# Side-chain replacements in an antibody Fv against a DUF493 domain-containing protein

The target is a DUF493 domain-containing protein from Acidiferrobacter.

Target sequence: MATNGHDGKAPEILTFPCTIDIKAVGKHSPRFEALVHEIVSRHIGPQDLLSCTSRESRGGNYLAITLTIRATARTQLDAIYEALSARPEVLMAL

Starting Fv, numbered sequentially along each chain: VH: QVQLVQSGAEVKKPGASVKVSCKASGYTFFDYGIHWVRQAPGQGLEWMGYIFPFSGRTKYNEKFKGKATMTSDTSASTAYMELSSLRSDDTAVYYCARLSVLGGDGLDYWGQGTTVTVSS VL: DIVMTQSPSTLSASVGDRVTITCKASQSVDDDLAWYQQKPGKAPKLLISDTSTRVSGVPSRFSGSGSGTEFTLTISSLQPDDFATYFCQQDYSFPVTFGQGTKLEIK

A model of the two together, with the target as the first chain:
Amino acid sequence: MATNGHDGKAPEILTFPCTIDIKAVGKHSPRFEALVHEIVSRHIGPQDLLSCTSRESRGGNYLAITLTIRATARTQLDAIYEALSARPEVLMAL
Amino acid sequence: QVQLVQSGAEVKKPGASVKVSCKASGYTFFDYGIHWVRQAPGQGLEWMGYIFPFSGRTKYNEKFKGKATMTSDTSASTAYMELSSLRSDDTAVYYCARLSVLGGDGLDYWGQGTTVTVSS
Amino acid sequence: DIVMTQSPSTLSASVGDRVTITCKASQSVDDDLAWYQQKPGKAPKLLISDTSTRVSGVPSRFSGSGSGTEFTLTISSLQPDDFATYFCQQDYSFPVTFGQGTKLEIK
């Protein structure tokens, strides 16, 4: 089990439009939260970002961000995961 | 087109508070963090913290915890910073600035600055 | 906190000169180093991000180099518009910190 079933790719069977969580983990820095948000926002409509939550690691060295979005197509989700995975700042995308 | 416009200069007495506004236009306000940076007269730049408007998440420089409170009103595309219990050494120009990672990877747009003067 | 130390604090130079401003970090900031220009009464302006990447619209006479703990900003041929104060800034870790500034004055 490389992940919780969503590590770097969308579930095989989805009915669109749907609500889905995009999770990203990286080094906690001034840049990381902004980077994840900018990437995801470039692939969705302005009203399709529904919520954003985050959790710091115990030592504060890492940040986990969860963006809840309204997804409209499989190709949209695939593009988001591809863009997140392309960044070295993103250690894990789920 | 991206623009950050700050509220006007303030003169305050010690012990008062002040709330500086930073109105954004020309971009999707939710998508970018707003950072606050101060510059005391004749001095360099000092980072105070940021707010991420979509989530309301803030991160403060420890030096300014208890002094500064950062908020935003997303329906007005406006960020705020309140300074409490003002002292004369709080006299400075206060800037808001937008962080963009993909566009410029830095504080790419700045407000014009708000001068806060605290005098006895 | 990561301390950013610039040298020199003040630099006198003439139009046409090549100048170099140095920024030293108290610990590695990888390539997470930016340079800003500030003119009197104005907000800072981002010139260079990620050590060496010029922001759109910044003249090619501005260049940055370095890595880890030592960084430079070079202006290859000074123009009248370049007399200003320059700040380096790291955003590798919290808190974000700036160098104390280098004032570039006309000789």
């Amino acid at each position: 089990m490389a992940t919780n079933g969503h590590d770097g790719k969308a579930p095989e069977i989805l009915t669109f439009p749907c609500t889905i969580d995009i999770k990203a983990v990286g080094k906690h820095s001034p840049r990381f939260e902004a980077l994840v948000h900018e990437i995801v926002s470039r692939h969705i409509g302005p009203q399709d970002l529904l919520s954003c939550t985050s959790r710091e690691s115990r030592g504060g060295n890492y940040l986990a961000i969860t963006l809840t979005i309204r997804a409209t197509a499989r190709t949209q989700l695939d593009a988001i995961y591809e863009a997140l995975s392309a960044r070295p700042e993103v250690l894990m995308a789920l | 087109q991206v623009q950050l416009v700050q509220s006007g200069a303030e003169v305050k007495k010690p012990g008062a508070s002040v709330k500086v506004s930073c109105k954004a236009s020309g971009y999707t306000f939710f998508d970018y963090g707003i950072h606050w940076v101060r510059q005391a007269p004749g001095q360099g730049l000092e980072w105070m913290g940021y707010i991420f408007p979509f989530s309301g998440r803030t991160k403060y420089n420890e030096k300014f915890k208890g002094k500064a409170t950062m908020t935003s009103d997303t329906s007005a595309s406006t960020a705020y910073m309140e300074l409490s219990s003002l002292r004369s050494d709080d006299t400075a120009v206060y800037y808001c600035a937008r962080l963009s990672v993909l566009g410029g990877d830095g504080l790419d747009y700045w407000g014009q600055g708000t001068t806060v003067t605290v005098s006895s | 906190d990561i301390v950013m130390t610039q040298s020199p604090s003040t630099l006198s130079a003439s139009v046409g000169d090549r100048v170099t401003i140095t920024c030293k970090a108290s610990q590695s900031v990888d390539d997470d180093l930016a340079w800003y220009q500030q003119k009197p009464g104005k907000a800072p302006k981002l010139l260079i991000s990620d050590t060496s990447t010029r922001v759109s619209g910044v003249p090619s006479r501005f260049s940055g180099s370095g890595s880890g703990t030592e960084f430079t900003l070079t202006i290859s041929s000074l123009q009248p518009d370049d007399f200003a104060t320059y700040f380096c800034q790291q955003d590798y870790s919290f808190p974000v910190t700036f160098g104390q500034g280098t004032k570039l004055e006309i000789k």

All structures and outcomes here are computed predictions, and none is measured.

## Step 1. Heavy L102I and light D50Y

Predicted binding strength for the heavy L102I, light D50Y variant is far lower than for the starting baseline. Heavy Leu102 contacts target Leu35, Glu38, Ile39 and Arg42, whereas isoleucine reaches only Glu38 and loses the backbone hydrogen bond to it. Light Tyr50 forfeits a salt bridge to target Arg31. Either loss could be responsible.

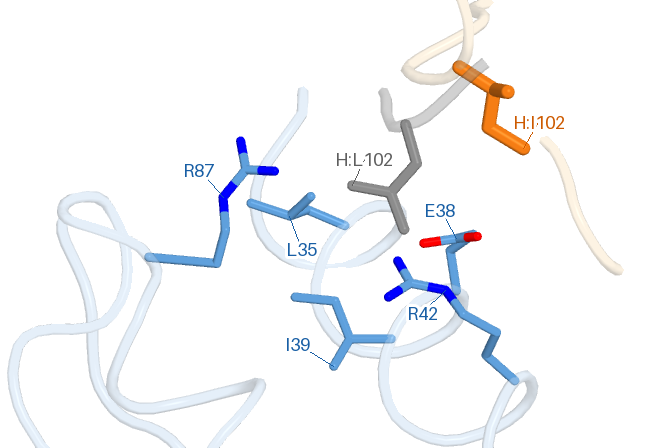
Heavy L102I near target Leu35, Glu38, Ile39 and Arg42, with the old side chain gray, the new one orange and target residues blue. Only one of the repeated predictions is pictured each time, with dashes for its possible hydrogen bonds; the text goes by what most predictions agree on, which may be fewer bonds.

## Step 2. Heavy F52Y and L102K

Modelled affinity after heavy F52Y and L102K is reduced. Heavy Tyr52 loses target His37, and heavy Lys102 touches only target Glu38. A charged chain probably suits target Leu35 and Ile39 less well than leucine does, although its effect is not isolated.

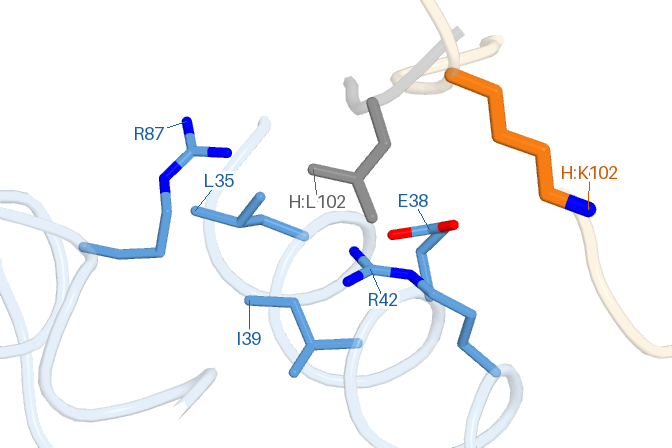
Heavy L102K near target Leu35, Glu38, Ile39 and Arg42.

## Step 3. Light D32Y

With light D32Y, the Fv is predicted to rank above the baseline as a binder. Tyrosine gives up a salt bridge to target Arg31 but still lies against it. Because other binder aspartates already pair with this arginine, an aromatic surface may be worth more than another charge. The replacement is carried forward.

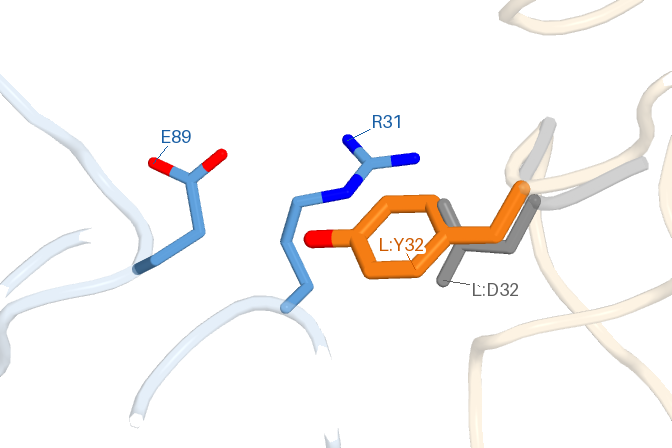
Light D32Y beside target Arg31 and Glu89.

## Step 4. Heavy S100T

Computed binding strength for heavy S100T is about level with the baseline. Serine only grazes target Glu38, while threonine hydrogen-bonds to it. Heavy Arg57 loses close contact with target Glu33, possibly offsetting the gain. Serine stays in the baseline.

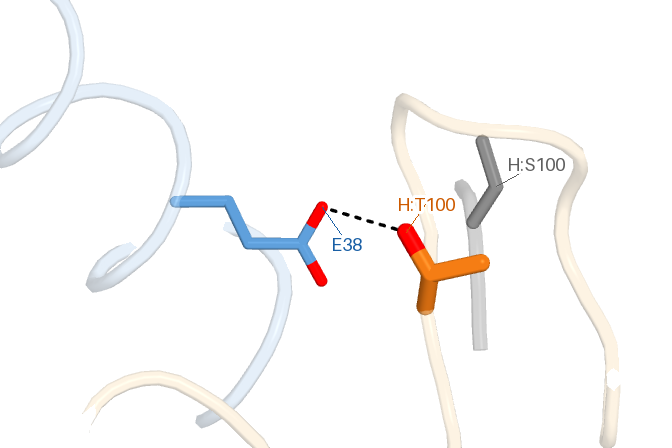
Heavy S100T beside target Glu38.

## Step 5. Heavy S55R

Predicted affinity after heavy S55R is greatly reduced. Serine hydrogen-bonds to target His37 and rests against Cys52; arginine trades these for a bond to the target Leu50 backbone. A long, charged side chain appears to fit poorly here.

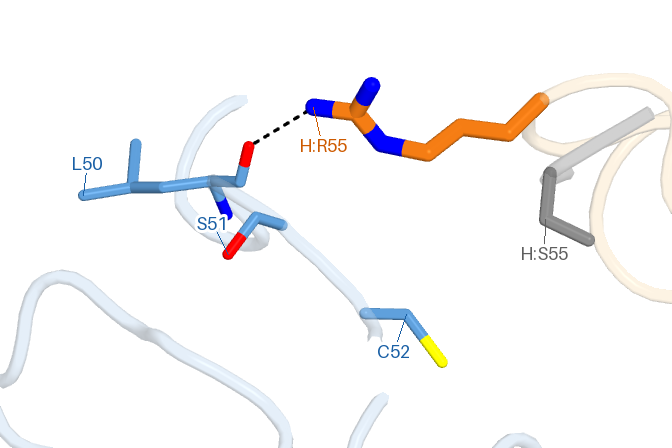
Heavy S55R near target Leu50, Ser51 and Cys52, with the old binder superposed on the new pose.

## Step 6. Heavy F54M

With heavy F54M, the Fv is expected to bind about as well as the baseline. Methionine retains target His37, Val40, Ser41 and Leu49, losing only Ile44, which suggests that this patch does not require a ring. The replacement is not adopted.

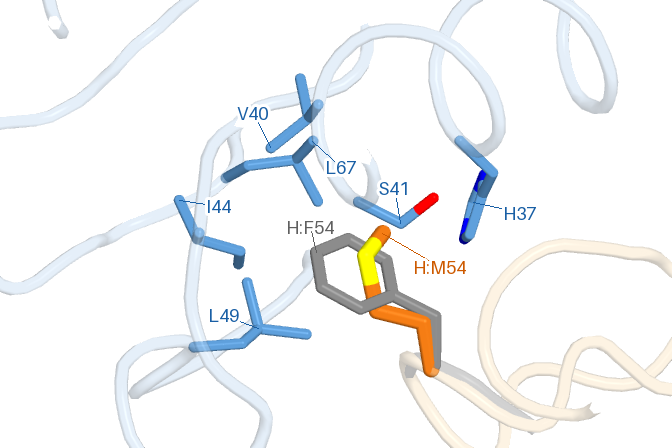
Heavy F54M among target His37, Val40, Ser41, Ile44 and Leu49.

## Step 7. Heavy S55L and light Y32E

Modelled binding strength for the heavy S55L, light Y32E variant is lower than for the baseline. Heavy Leu55 touches target His37 and Cys52 but lacks serine's hydrogen bond. Light Glu32 restores a salt bridge to target Arg31, yet step 3 suggests that tyrosine serves better there than an acid.

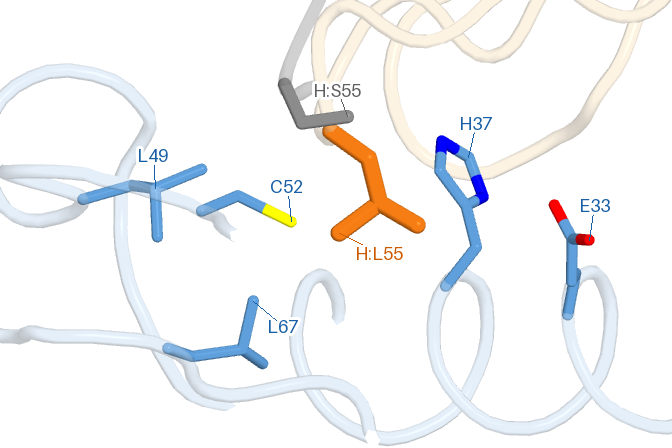
Heavy S55L near target His37, Leu49 and Cys52.

## Step 8. Heavy F52Y and L99A

Computed affinity after heavy F52Y and L99A falls sharply. Heavy Tyr52 bonds to the target Ala34 backbone but leaves Glu33. Heavy Ala99 no longer reaches target Ala34, and heavy Leu102 loses target Ile39. Looser packing along this helix may outweigh the new bond.

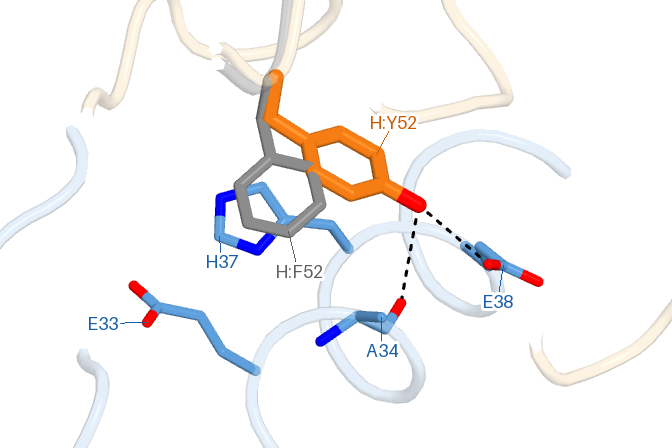
Heavy F52Y beside target Glu33, Ala34, His37 and Glu38.

## Step 9. Heavy F54H and S55L

With heavy F54H and S55L, predicted binding ranks alongside that of the baseline. Heavy His54 leaves target His37 and Val40 but hydrogen-bonds to Ser41 and the Gly45 and Pro46 backbone. Heavy Leu55 exchanges its bond to target His37 for contact from Leu49 to Cys52. Gains and losses seem to balance, and neither replacement is kept.

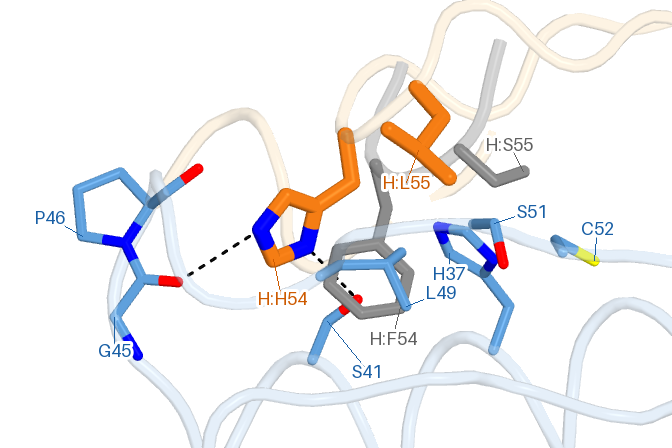
Heavy F54H and S55L near target His37, Ser41, Gly45, Pro46, Leu49 and Cys52.

## Step 10. Heavy F52V and light S93Y

Expected binding strength for the heavy F52V, light S93Y variant is far below the baseline. Heavy Val52 keeps target His37 but loses Glu33 and Ala34. Light residue 93 hardly engages the target in either form, so the missing heavy-chain ring is the likelier cause.

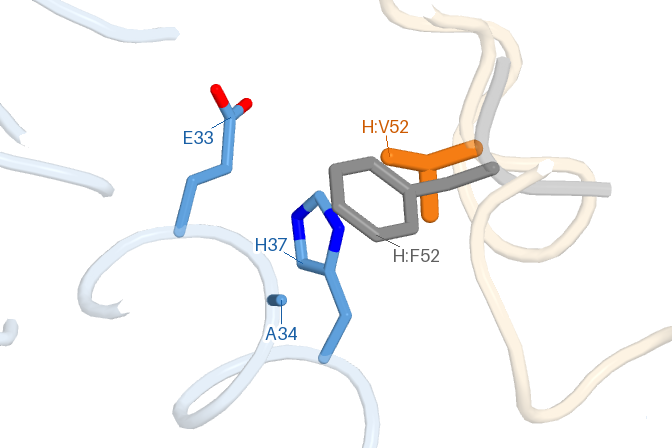
Heavy F52V beside target Glu33, Ala34 and His37.

## Step 11. Heavy R57S and light F94T

Predicted affinity after heavy R57S and light F94T is much reduced. Heavy Ser57 hydrogen-bonds to target Glu33 but lacks arginine's salt bridge to it and bond to Ser54. Light Thr94 keeps target Pro30 while losing His28 and Ser29. A new salt bridge from heavy Lys59 to target Glu56 apparently cannot compensate.

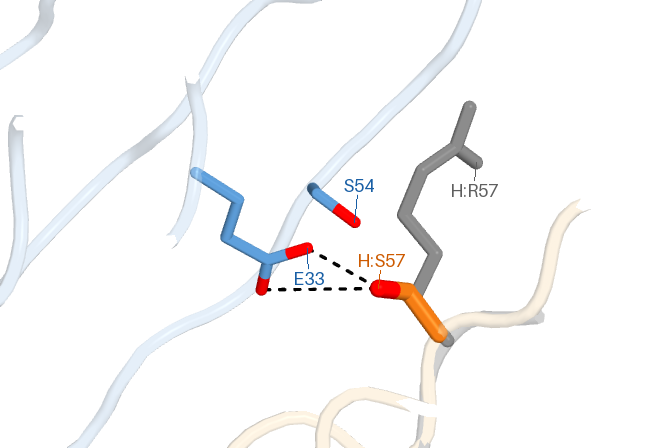
Heavy R57S near target Glu33 and Ser54, with the old binder superposed on the new pose.

## Step 12. Heavy F30T and light F94N

With heavy F30T and light F94N, the Fv ranks below the baseline in modelled binding. Heavy Thr30 still meets target Pro46. Light Asn94 loses target His28 and Ser29, and the light Tyr92 backbone loses its bond to target Lys27. The same losses occur in step 11, suggesting that light Phe94 helps seat this loop.

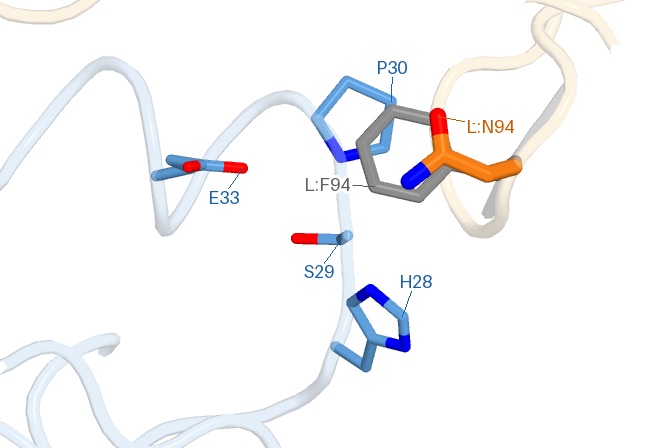
Light F94N beside target His28, Ser29 and Pro30.

## Step 13. Heavy F54Y and light D91V

Computed binding strength for the heavy F54Y, light D91V variant is lower than for the baseline. Heavy Tyr54 shifts to bond with the backbone of target Leu49 and Leu50. Light Val91 meets target Arg31 without a salt bridge, and light Asp50 loses its own, as does heavy Arg57 with target Glu33. Disrupted charge pairing plausibly contributes.

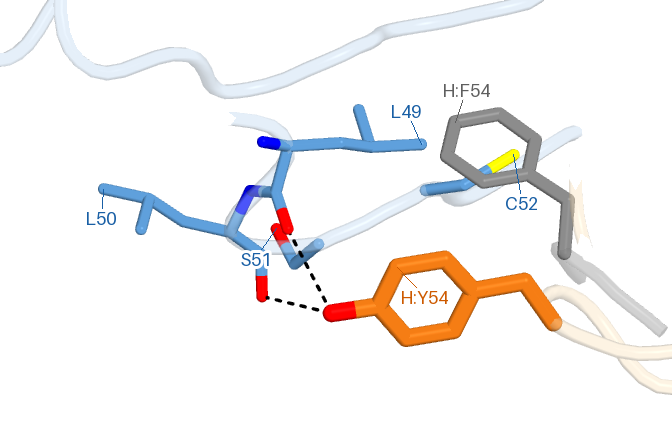
Heavy F54Y near target Leu49 to Cys52, with the old binder superposed on the new pose.

## Step 14. Heavy Y32N and light Y32R

Modelled affinity after heavy Y32N and light Y32R is reduced. Heavy Asn32 gains a hydrogen bond to target Glu38, but light Arg32 puts a positive charge beside target Arg31. Repulsion is a reasonable, unproven explanation.

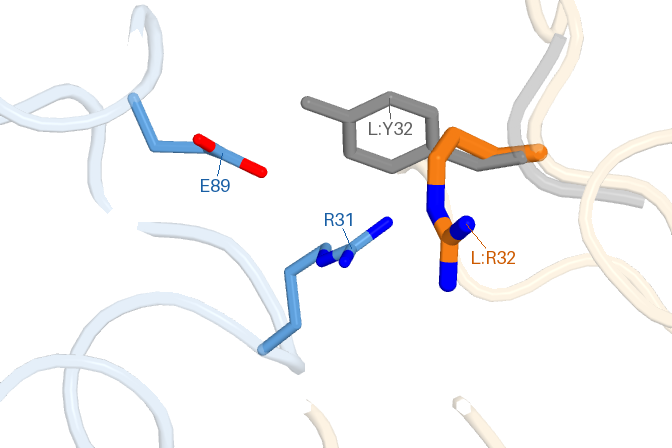
Light Y32R beside target Arg31 and Glu89.

## Step 15. Heavy F54L and light F94I

With heavy F54L and light F94I, the Fv is predicted to bind much like the baseline. Heavy Leu54 retains target His37, Ser41 and Leu49. Light Ile94 touches only target Pro30, but the bond from light Tyr92 to target Lys27 survives. Aliphatic side chains seem tolerable at these positions, although the pair is not adopted.

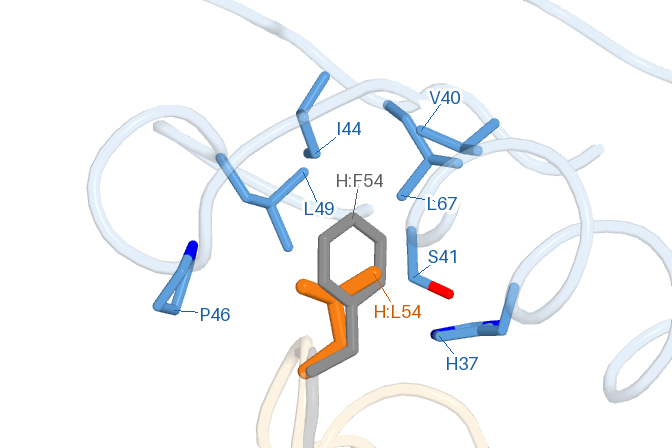
Heavy F54L among target His37, Val40, Ser41, Ile44 and Leu49.

## Step 16. Heavy F30L and F54M

Expected binding strength for the heavy F30L, F54M variant is lower than for the baseline. Heavy Leu30 loses target Pro46, and heavy Met54 moves toward target Ser51 and Cys52. Since F54M alone is neutral, F30L is implicated, at least in this combination.

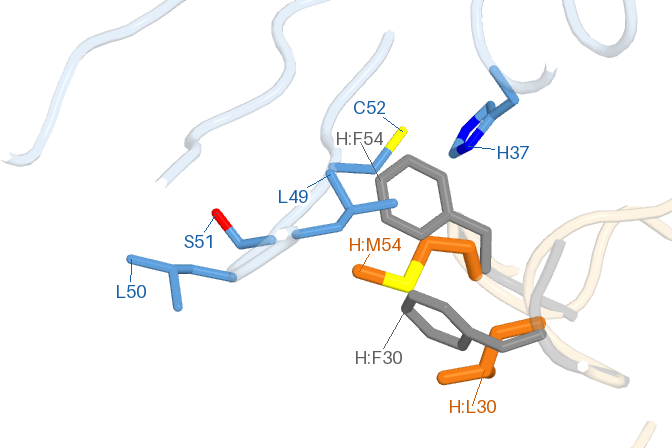
Heavy F54M and F30L with target His37 and Leu49 to Cys52, the old binder superposed on the new pose.

## Step 17. Heavy F54L and S100T

Predicted affinity after heavy F54L and S100T is improved. Heavy Leu54 sits against target His37, Ser41 and Leu49, while heavy Thr100 hydrogen-bonds to target Glu38. Heavy Phe30 and Arg57 also gain target Gly45 and Cys52, respectively. Each replacement appears earlier in a neutral variant, so the benefit may depend on their combination. Both are carried forward.

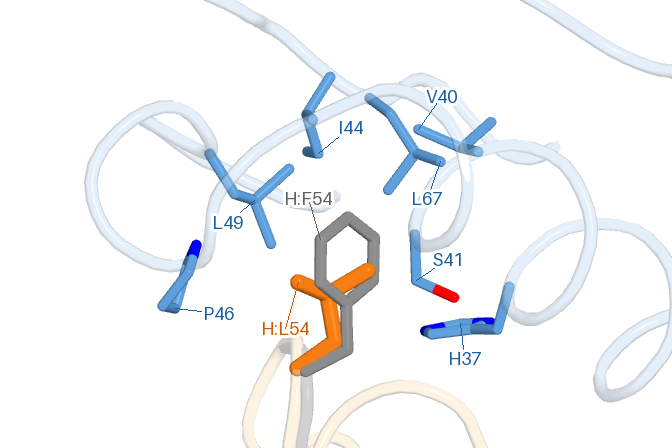
Heavy F54L near target His37, Ser41, Ile44 and Leu49.

## Step 18. Heavy D31N and L99Y

With heavy D31N and L99Y, the Fv ranks above the updated baseline in computed binding. Heavy Asn31 preserves the hydrogen bond to target Ser41 without a charge. Heavy Tyr99 keeps target Ala34 and extends to Pro30, although heavy Leu54 loses target His37. The ring's added reach may help, but the contributions are not separated. Both are retained.

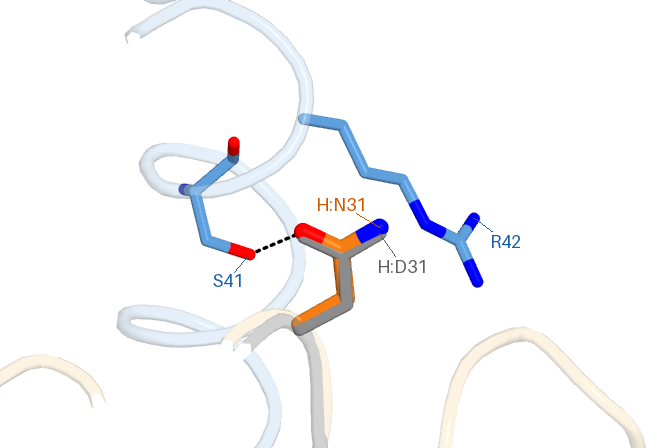
Heavy D31N beside target Ser41 and Arg42.

## Final design and target preferences

The best design combines light D32Y with heavy D31N, F54L, L99Y and S100T, and is predicted to bind far better than the starting Fv.

Final sequence: VH: QVQLVQSGAEVKKPGASVKVSCKASGYTFFNYGIHWVRQAPGQGLEWMGYIFPLSGRTKYNEKFKGKATMTSDTSASTAYMELSSLRSDDTAVYYCARYTVLGGDGLDYWGQGTTVTVSS VL: DIVMTQSPSTLSASVGDRVTITCKASQSVDDYLAWYQQKPGKAPKLLISDTSTRVSGVPSRFSGSGSGTEFTLTISSLQPDDFATYFCQQDYSFPVTFGQGTKLEIK

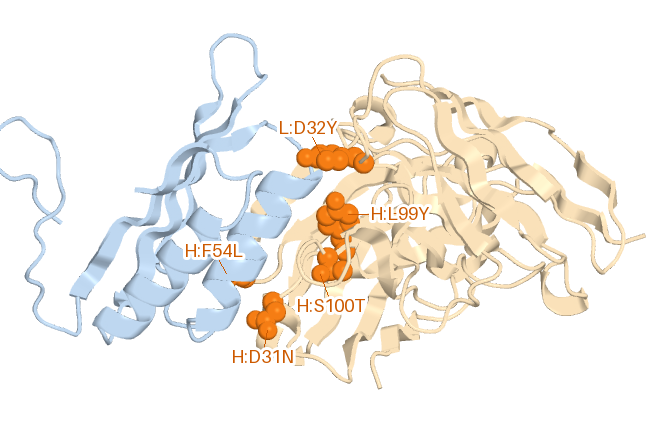
The final complex, with the target pale blue, the binder pale orange and side chains that differ from the start as orange spheres.

The predictions favor surrounding target Arg31 with acids at light 50, light 91 and heavy 105, together with tyrosine at light 32. Along the same target helix, they favor heavy Phe52 over Glu33, Ala34 and His37, heavy Tyr99 against Pro30 and Ala34, and heavy Leu102 against Leu35 and Arg42. Polar support comes from heavy Arg57, Ser55, Thr100 and Asn31, which pair with target Glu33, His37, Glu38 and Ser41, respectively. Light 94 appears to prefer a hydrophobic side chain, while heavy 54 is more permissive, with leucine favored alongside heavy Thr100.

The clearest replacement to avoid is arginine at heavy 55. Evidence from paired replacements also argues against charge at light 32, polar residues at light 94, leucine at heavy 30, removing the acids at light 50 or 91, shrinking heavy 57 or 99, and replacing heavy Phe52 or Leu102.